# Editing a minibinder against a YceI family protein

The target is a YceI family protein from Rahnella.

Target sequence: MLRVFLFILSMSYASLSFSGTPEHYVINADRTTITLSWVMLSTHPSQANLSQVSGDAFLDHQQNMQNHIDVRIPVSSLEASNLLLTHQLKSSMFFDENRYPWVTFTSQKVTQSGNGQFKIFGMLTIKNIQRPVVLDAVMNDASAKSLILHAHTAISRSAFAMDSLLSLVGDTINIDIDIAAQPYKA

Starting binder sequence: MSEEEKKRKKFIKKLAKAAKKFIKKAKKKINELGENGEISKEQYKKMLKALYSLGEFAFVFLARLE

Modelled complex:
């Protein structure tokens, strides 16, 4: 009896210590960056960064359908190469910060492809418009103390009512996501 | 969409096309100068950065007209 209890406790402790991926992670805003990029004038790349990213990931190892990721990104954190472009991107013609101060993502399904590769299916909300997106994610560094995730997707800006000057800036916005998250501590 | 709005959009598209053509031609010239060794690597980077900034200003300006 005692040996069985010690083995069970040891297995539980080892899971927390060695394979110990906590079920609840909180995004570390200071170590998380989202980069939006596009082609300007068919000639060169241009980009903007989003920061102050907050959110949670809930990983249920016994019921994969219960995996859930929520992300919130303030439009106020958007920074492009200069203040004029930054201001224009926050205007009503694009992200419309004054009416819609948040970009959000809520996952619907997370599938694992092996070797730390995932596909994250969910709904992206910009300007109160929701569109399904699929994130191609790779876990580059995972430990009991942290989760490091790199993800990529592409969206149509016209699908979010940001279709001004398609002749100057292409419709495709590439989104590169560098997330650092830590286990939630109550 | 009004007829006036359609005309404005067509005009802005013509301006955008002209700006893109100008930027593309200037970039080609800057690349040629860099490849031929007529400018230093530092000058090349500065000239490209200035050109890209000009393109971004053109975008901001034209977007406000639309």
């Amino acid at each position: 009896m005692l040996r069985v209890f010690l083995f069970i406790l040891s297995m539980s402790y080892a899971s927390l210590s060695f394979s110990g991926t906590p079920e609840h992670y909180v995004i570390n805003a200071d170590r998380t960056t989202i980069t939006l990029s596009w082609v300007m004038l068919s000639t060169h790349p241009s980009q903007a960064n989003l920061s102050q990213v907050s959110g949670d990931a809930f990983l249920d190892h016994q019921q994969n359908m219960q995996n859930h990721i929520d992300v919130r990104i303030p439009v106020s954190s958007l920074e492009a190469s200069n203040l004029l472009l930054t201001h224009q991107l926050k205007s009503s013609m694009f992200f419309d910060e004054n009416r819609y101060p948040w970009v959000t993502f809520t996952s619907q399904k997370v599938t694992q492809s092996g070797n730390g590769q995932f596909k994250i299916f969910g709904m992206l909300t910009i300007k109160n418009i929701q569109r399904p997106v699929v994130l191609d994610a790779v876990m580059n560094d995972a430990s009991a103390k942290s989760l490091i995730l790199h993800a990529h997707t592409a969206i149509s800006r016209s699908a979010f009512a940001m279709d001004s000057l398609l002749s100057l800036v292409g419709d495709t916005i590439n989104i590169d996501i560098d997330i650092a998250a830590q286990p939630y501590k109550a | 969409m009004s007829e006036e709005e359609k005309k404005r959009k067509k005009f802005i598209k013509k301006l955008a096309k002209a700006a893109k053509k100008f930027i593309k031609k200037a970039k080609k010239k800057i690349n040629e100068l860099g490849e031929n060794g007529e400018i230093s690597k530092e000058q090349y980077k500065k000239m490209l950065k200035a050109l890209y900034s000009l393109g971004e200003f053109a975008f901001v300006f034209l977007a406000r007209l639309e």

All structures and binding outcomes here are computed predictions, with nothing measured in an experiment.

## 1. What do Y52S, E56D and L62Q do to the binder?

Prediction: The mutant scores far below the starting design, which remains the reference. These helix 2 positions originally span the site: Y52 rests against target H44, E56 hydrogen-bonds to target S46, S81 and N82, and L62 meets target L165 and L168. Shorter or more polar side chains may give up those contacts, but the mutant cannot be placed reliably on the target.

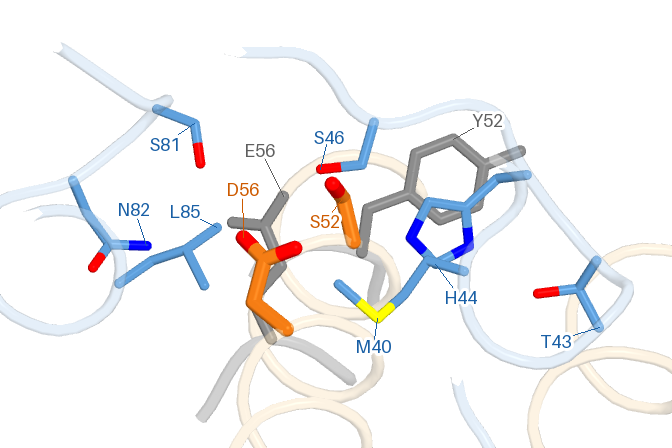
E56D and Y52S laid onto the earlier pose, with old side chains gray, new ones orange and target residues, including H44, S46, S81 and N82, blue. These views use one predicted model apiece and draw its polar contacts as dashes; the text goes by what most predictions agree on, which may be fewer bonds.

## 2. How does the binder fare with A16M, V60A and A63L?

Prediction: It is a much poorer predicted binder, and the edits are dropped. In the reference, A16 on helix 1 touches target L168, while on helix 2, V60 lies against target L84 and L85, and A63 against target Q88. Enlarging the alanines could crowd the interface, and trimming the valine could leave a gap, though the mutant's position is too uncertain to tell.

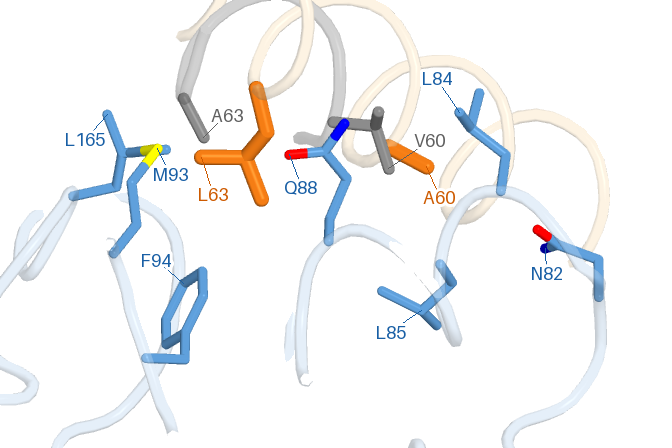
A63L and V60A beside target L84, L85, Q88 and F94.

## 3. What follows from K27G, G55P and V60N?

Prediction: The modelled interaction gets weaker, so the reference stands. Before the edits, binder K27 hydrogen-bonds to the backbone of target T43, G55 grazes target L41, and V60 covers target leucines. No dependable arrangement emerges afterward. Glycine and proline can unsettle helices, and asparagine suits a greasy patch poorly, so any of the edits could contribute.

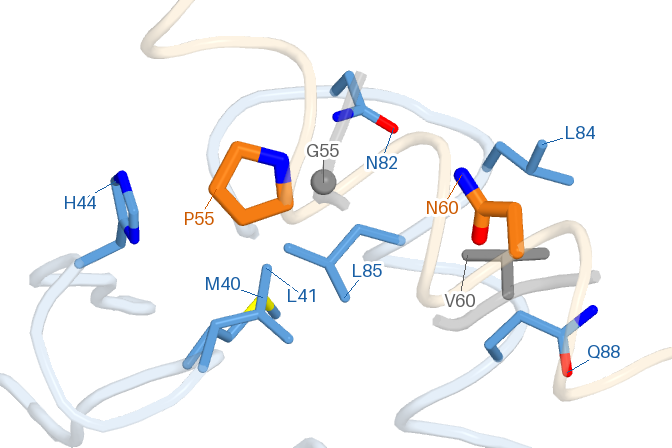
V60N and G55P with target M40, L41, L84 and L85.

## 4. What is the effect of G55L, R64N and E66F?

Prediction: Predicted affinity is far lower, and none is kept. In the reference, G55 only brushes target L41 and R64 target H87 and Q88, while the terminal E66 hydrogen-bonds to target S164. A phenylalanine side chain cannot make that bond, but without a trustworthy model of the mutant complex, the cause stays open.

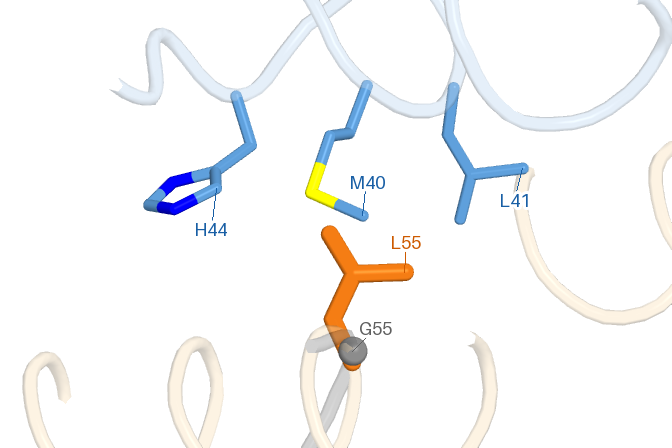
G55L near target M40, L41 and H44.

## 5. What does A63T do alone?

Prediction: This edit is predicted to stabilize the complex greatly, and the mutant becomes the reference. Alanine near the end of helix 2 simply rests against target Q88. Threonine hydrogen-bonds to that residue and also reaches target F94 and L165. With a hydroxyl and a methyl on one compact side chain, it appears well matched to this partly polar, partly hydrophobic spot. Other contacts adjust, with binder Y52 gaining target T43 and binder F59 losing target L165.

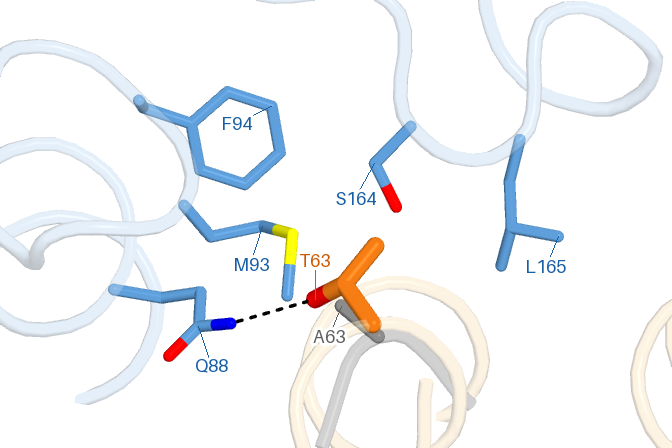
A63T among target Q88, M93, F94, S164 and L165.

## 6. How do K24R, K27E and G55E change things?

Prediction: The mutant scores above the reference and replaces it, carrying these edits forward with A63T. On helix 1, K24 only leans on target S42, whereas R24 hydrogen-bonds to the backbone of target L41 and S42. Binder E27 keeps the lysine's bond to the target T43 backbone and adds bonds to that residue's side chain and the target H44 backbone.

On helix 2, where glycine scarcely reaches target L41, E55 lies along target M40, L41 and S42, bonding to the L41 and S42 backbone and the S42 side chain. Long polar side chains seem to suit this loop's available backbone groups, although no single edit can be credited.

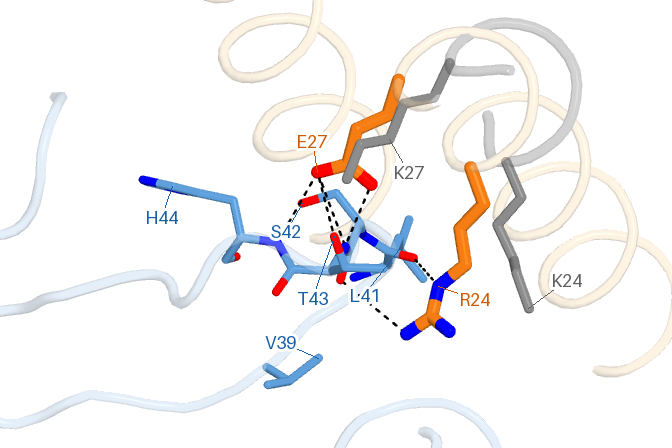
K24R and K27E alongside target L41, S42, T43 and H44.

## 7. What happens with K13M, S53Q and F57Y?

Prediction: Predicted affinity is about the same, and the reference stays. Binder M13 settles against target L168 and Y57 against target L84, where the old side chains make only glancing contact. Binder position 53 has no lasting partner as serine or glutamine. The added contacts bring no evident benefit.

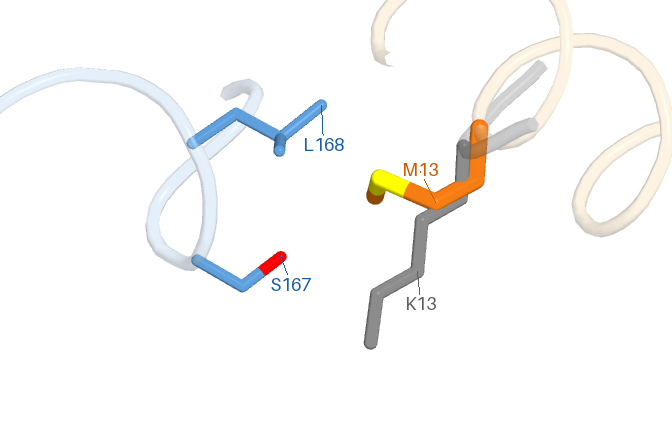
K13M next to target S167 and L168.

## 8. What about F57Y by itself?

Prediction: The mutant scores roughly level with the reference and is not adopted. Tyrosine on helix 2 again sits against target L84, which phenylalanine only skims. Either aromatic ring appears acceptable here.

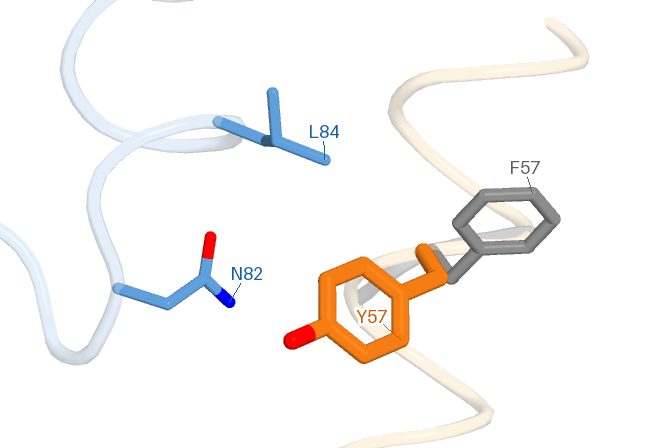
F57Y with target N82 and L84.

## 9. Where do Y52T, L62F and T63Q leave the binder?

Prediction: They are predicted to destabilize the complex severely and are discarded. Binder Y52 lies against target S42 and H44, whereas T52 hardly reaches target H44 and S46. Binder F62 trades leucine's packing with target L165 for a faint touch on target L168. Binder Q63 contacts more of the target and bonds to target S164, but loses threonine's hydrogen bond to target Q88. Any of these helix 2 losses could matter.

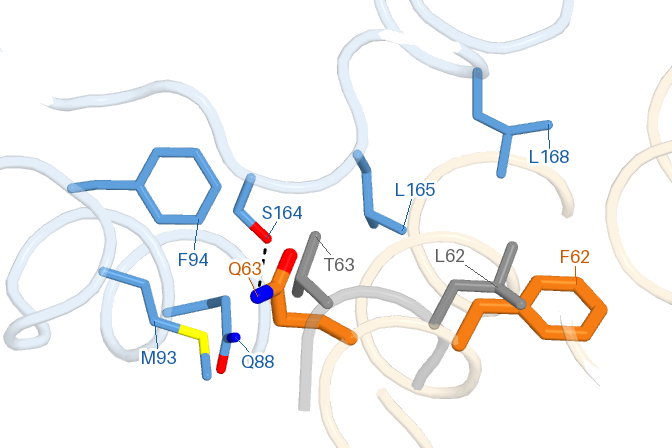
T63Q and L62F with target Q88, F94, S164, L165 and L168.

## 10. How does E66L compare with the reference?

Prediction: The modelled interaction is essentially unchanged, and E66 is retained. This last binder residue hydrogen-bonds to target S164 and the backbone of target L165. Leucine instead nestles against target L165, while binder L62 and T63 lose their contact with it. The terminal bonds seem dispensable, or else the new packing offsets their loss.

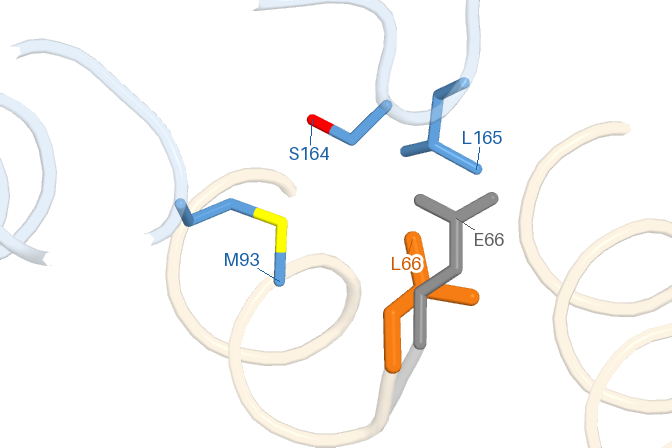
E66L near target M93, S164 and L165.

## 11. What comes of K13R, E27V and Y52L?

Prediction: This mutant is a far poorer predicted binder, so the reference holds. Binder V27 still touches target S42, but its side chain cannot make glutamate's hydrogen bonds to target T43 and H44. Binder L52 meets target M40 instead of S42 and H44, and R13 lacks even the lysine's light contact. A looser hold on this target loop is a plausible cause, though the edits are not tested separately.

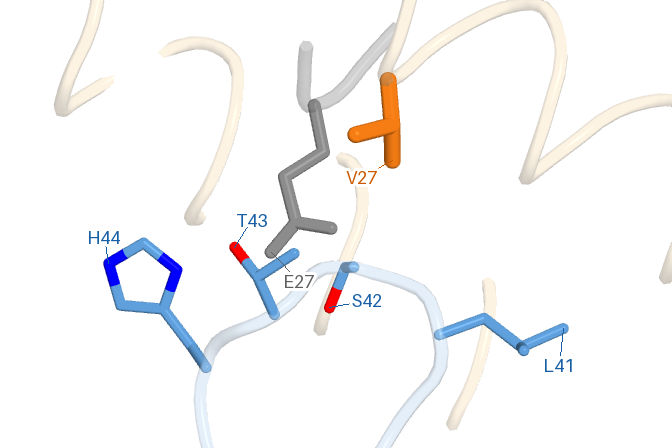
E27V beside target L41, S42, T43 and H44.

## 12. What does A16G change?

Prediction: Predicted affinity hardly moves, and the edit is left behind. Alanine on helix 1 only grazes target L165 and L168, and glycine still grazes the latter. Binder F59 picks up contact with target L165. The alanine methyl apparently contributes little.

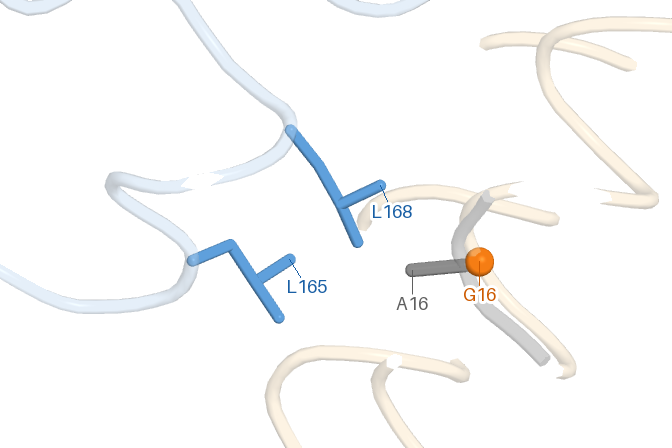
A16G with target L165 and L168.

## 13. How does the complex respond to R24N?

Prediction: The mutant scores below the reference, so R24 stays. Arginine on helix 1 bonds to the backbone of target L41 and S42 and lies against target S42 and T43. Asparagine makes only marginal contact, and neighbouring binder E27 loses its packing and backbone bond with target T43. This single edit suggests that polarity is not enough without arginine's reach or charge.

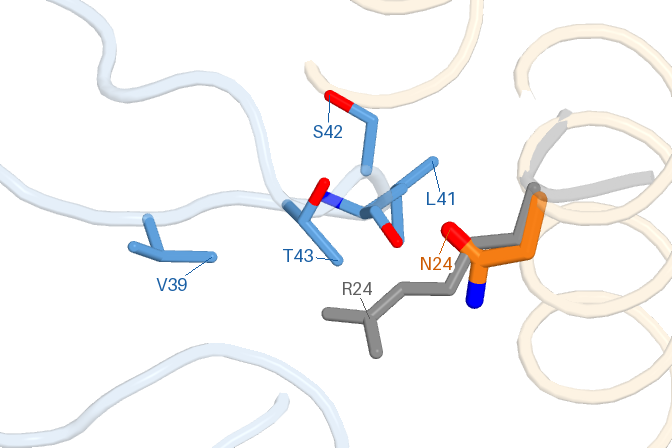
R24N near target V39, L41, S42 and T43.

## 14. What does K13M do on its own?

Prediction: It gives a comparable predicted binder, and the reference is unchanged. Lysine on helix 1 brushes target S167 and L168, while methionine rests more fully on the leucine. As in mutant 7, extra hydrophobic contact here seems to count for little.

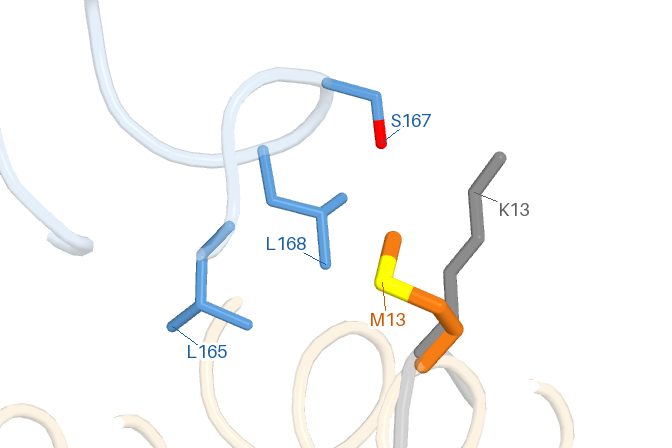
K13M with target L165, S167 and L168.

## 15. What results from E56M, F59M and V60S?

Prediction: Predicted affinity is lower, and the edits are set aside. On helix 2, M56 gives up glutamate's hydrogen bonds to target S81 and N82. Binder M59 keeps target M40 but exchanges target L85, F94 and V169 for L41 and L168. Binder S60 loses valine's contact with target L84, L85 and Q88. The binder also shifts on the target, suggesting that these positions together help seat it.

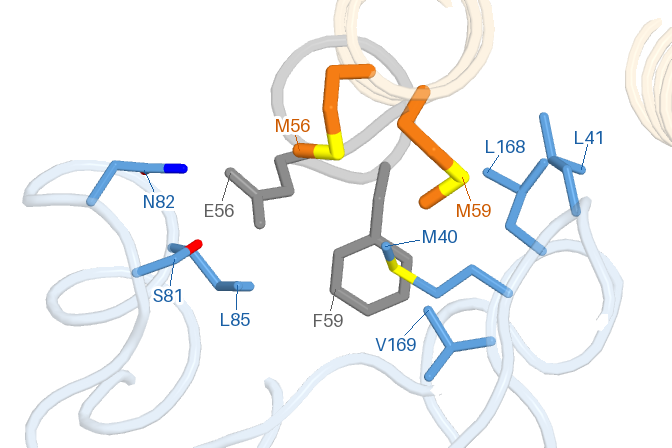
F59M and E56M among target M40, S81, N82, L85 and V169.

## Which design comes out best?

Mutant 6, carrying K24R, K27E, G55E and A63T, is a far better predicted binder than the start, and its interface is modelled with confidence.

Final binder sequence: MSEEEKKRKKFIKKLAKAAKKFIRKAEKKINELGENGEISKEQYKKMLKALYSLEEFAFVFLTRLE

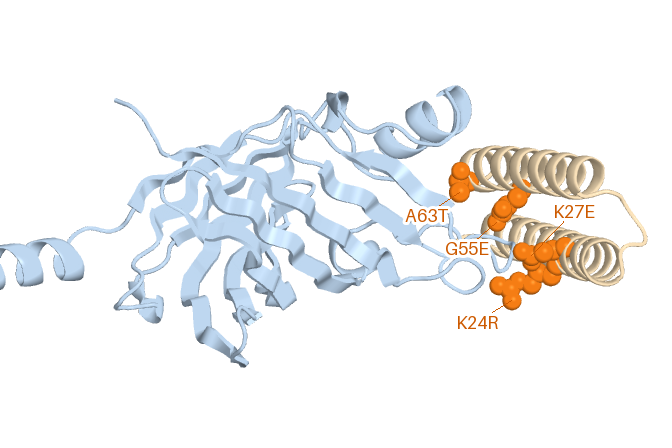
The whole final complex, with the target pale blue, the binder pale orange and side chains that differ from the start as orange spheres.

## What does this target want from a binder?

Most clearly, the predictions favor threonine at binder position 63, bonding to target Q88 while fitting against target F94 and L165. Along the target loop from M40 to H44, they favor long side chains that hydrogen-bond to backbone: binder R24, supported by a single edit, and E27 and E55, supported only as part of a group.

The favored design also keeps aromatic Y52 against target H44, polar E56 at target S81 and N82, and hydrophobic F59, V60 and L62 over target M40, L84, L85, F94, L165 and V169. Every mutant altering these positions scores lower, though always with several edits at once. Binder positions 13, 16, 53, 57 and 66 tolerate some change without predicted gain. The predictions argue against shortening the side chains that reach the target loop, replacing hydrophobic contacts with polar ones, and, more tentatively, putting anything bulkier than threonine at position 63.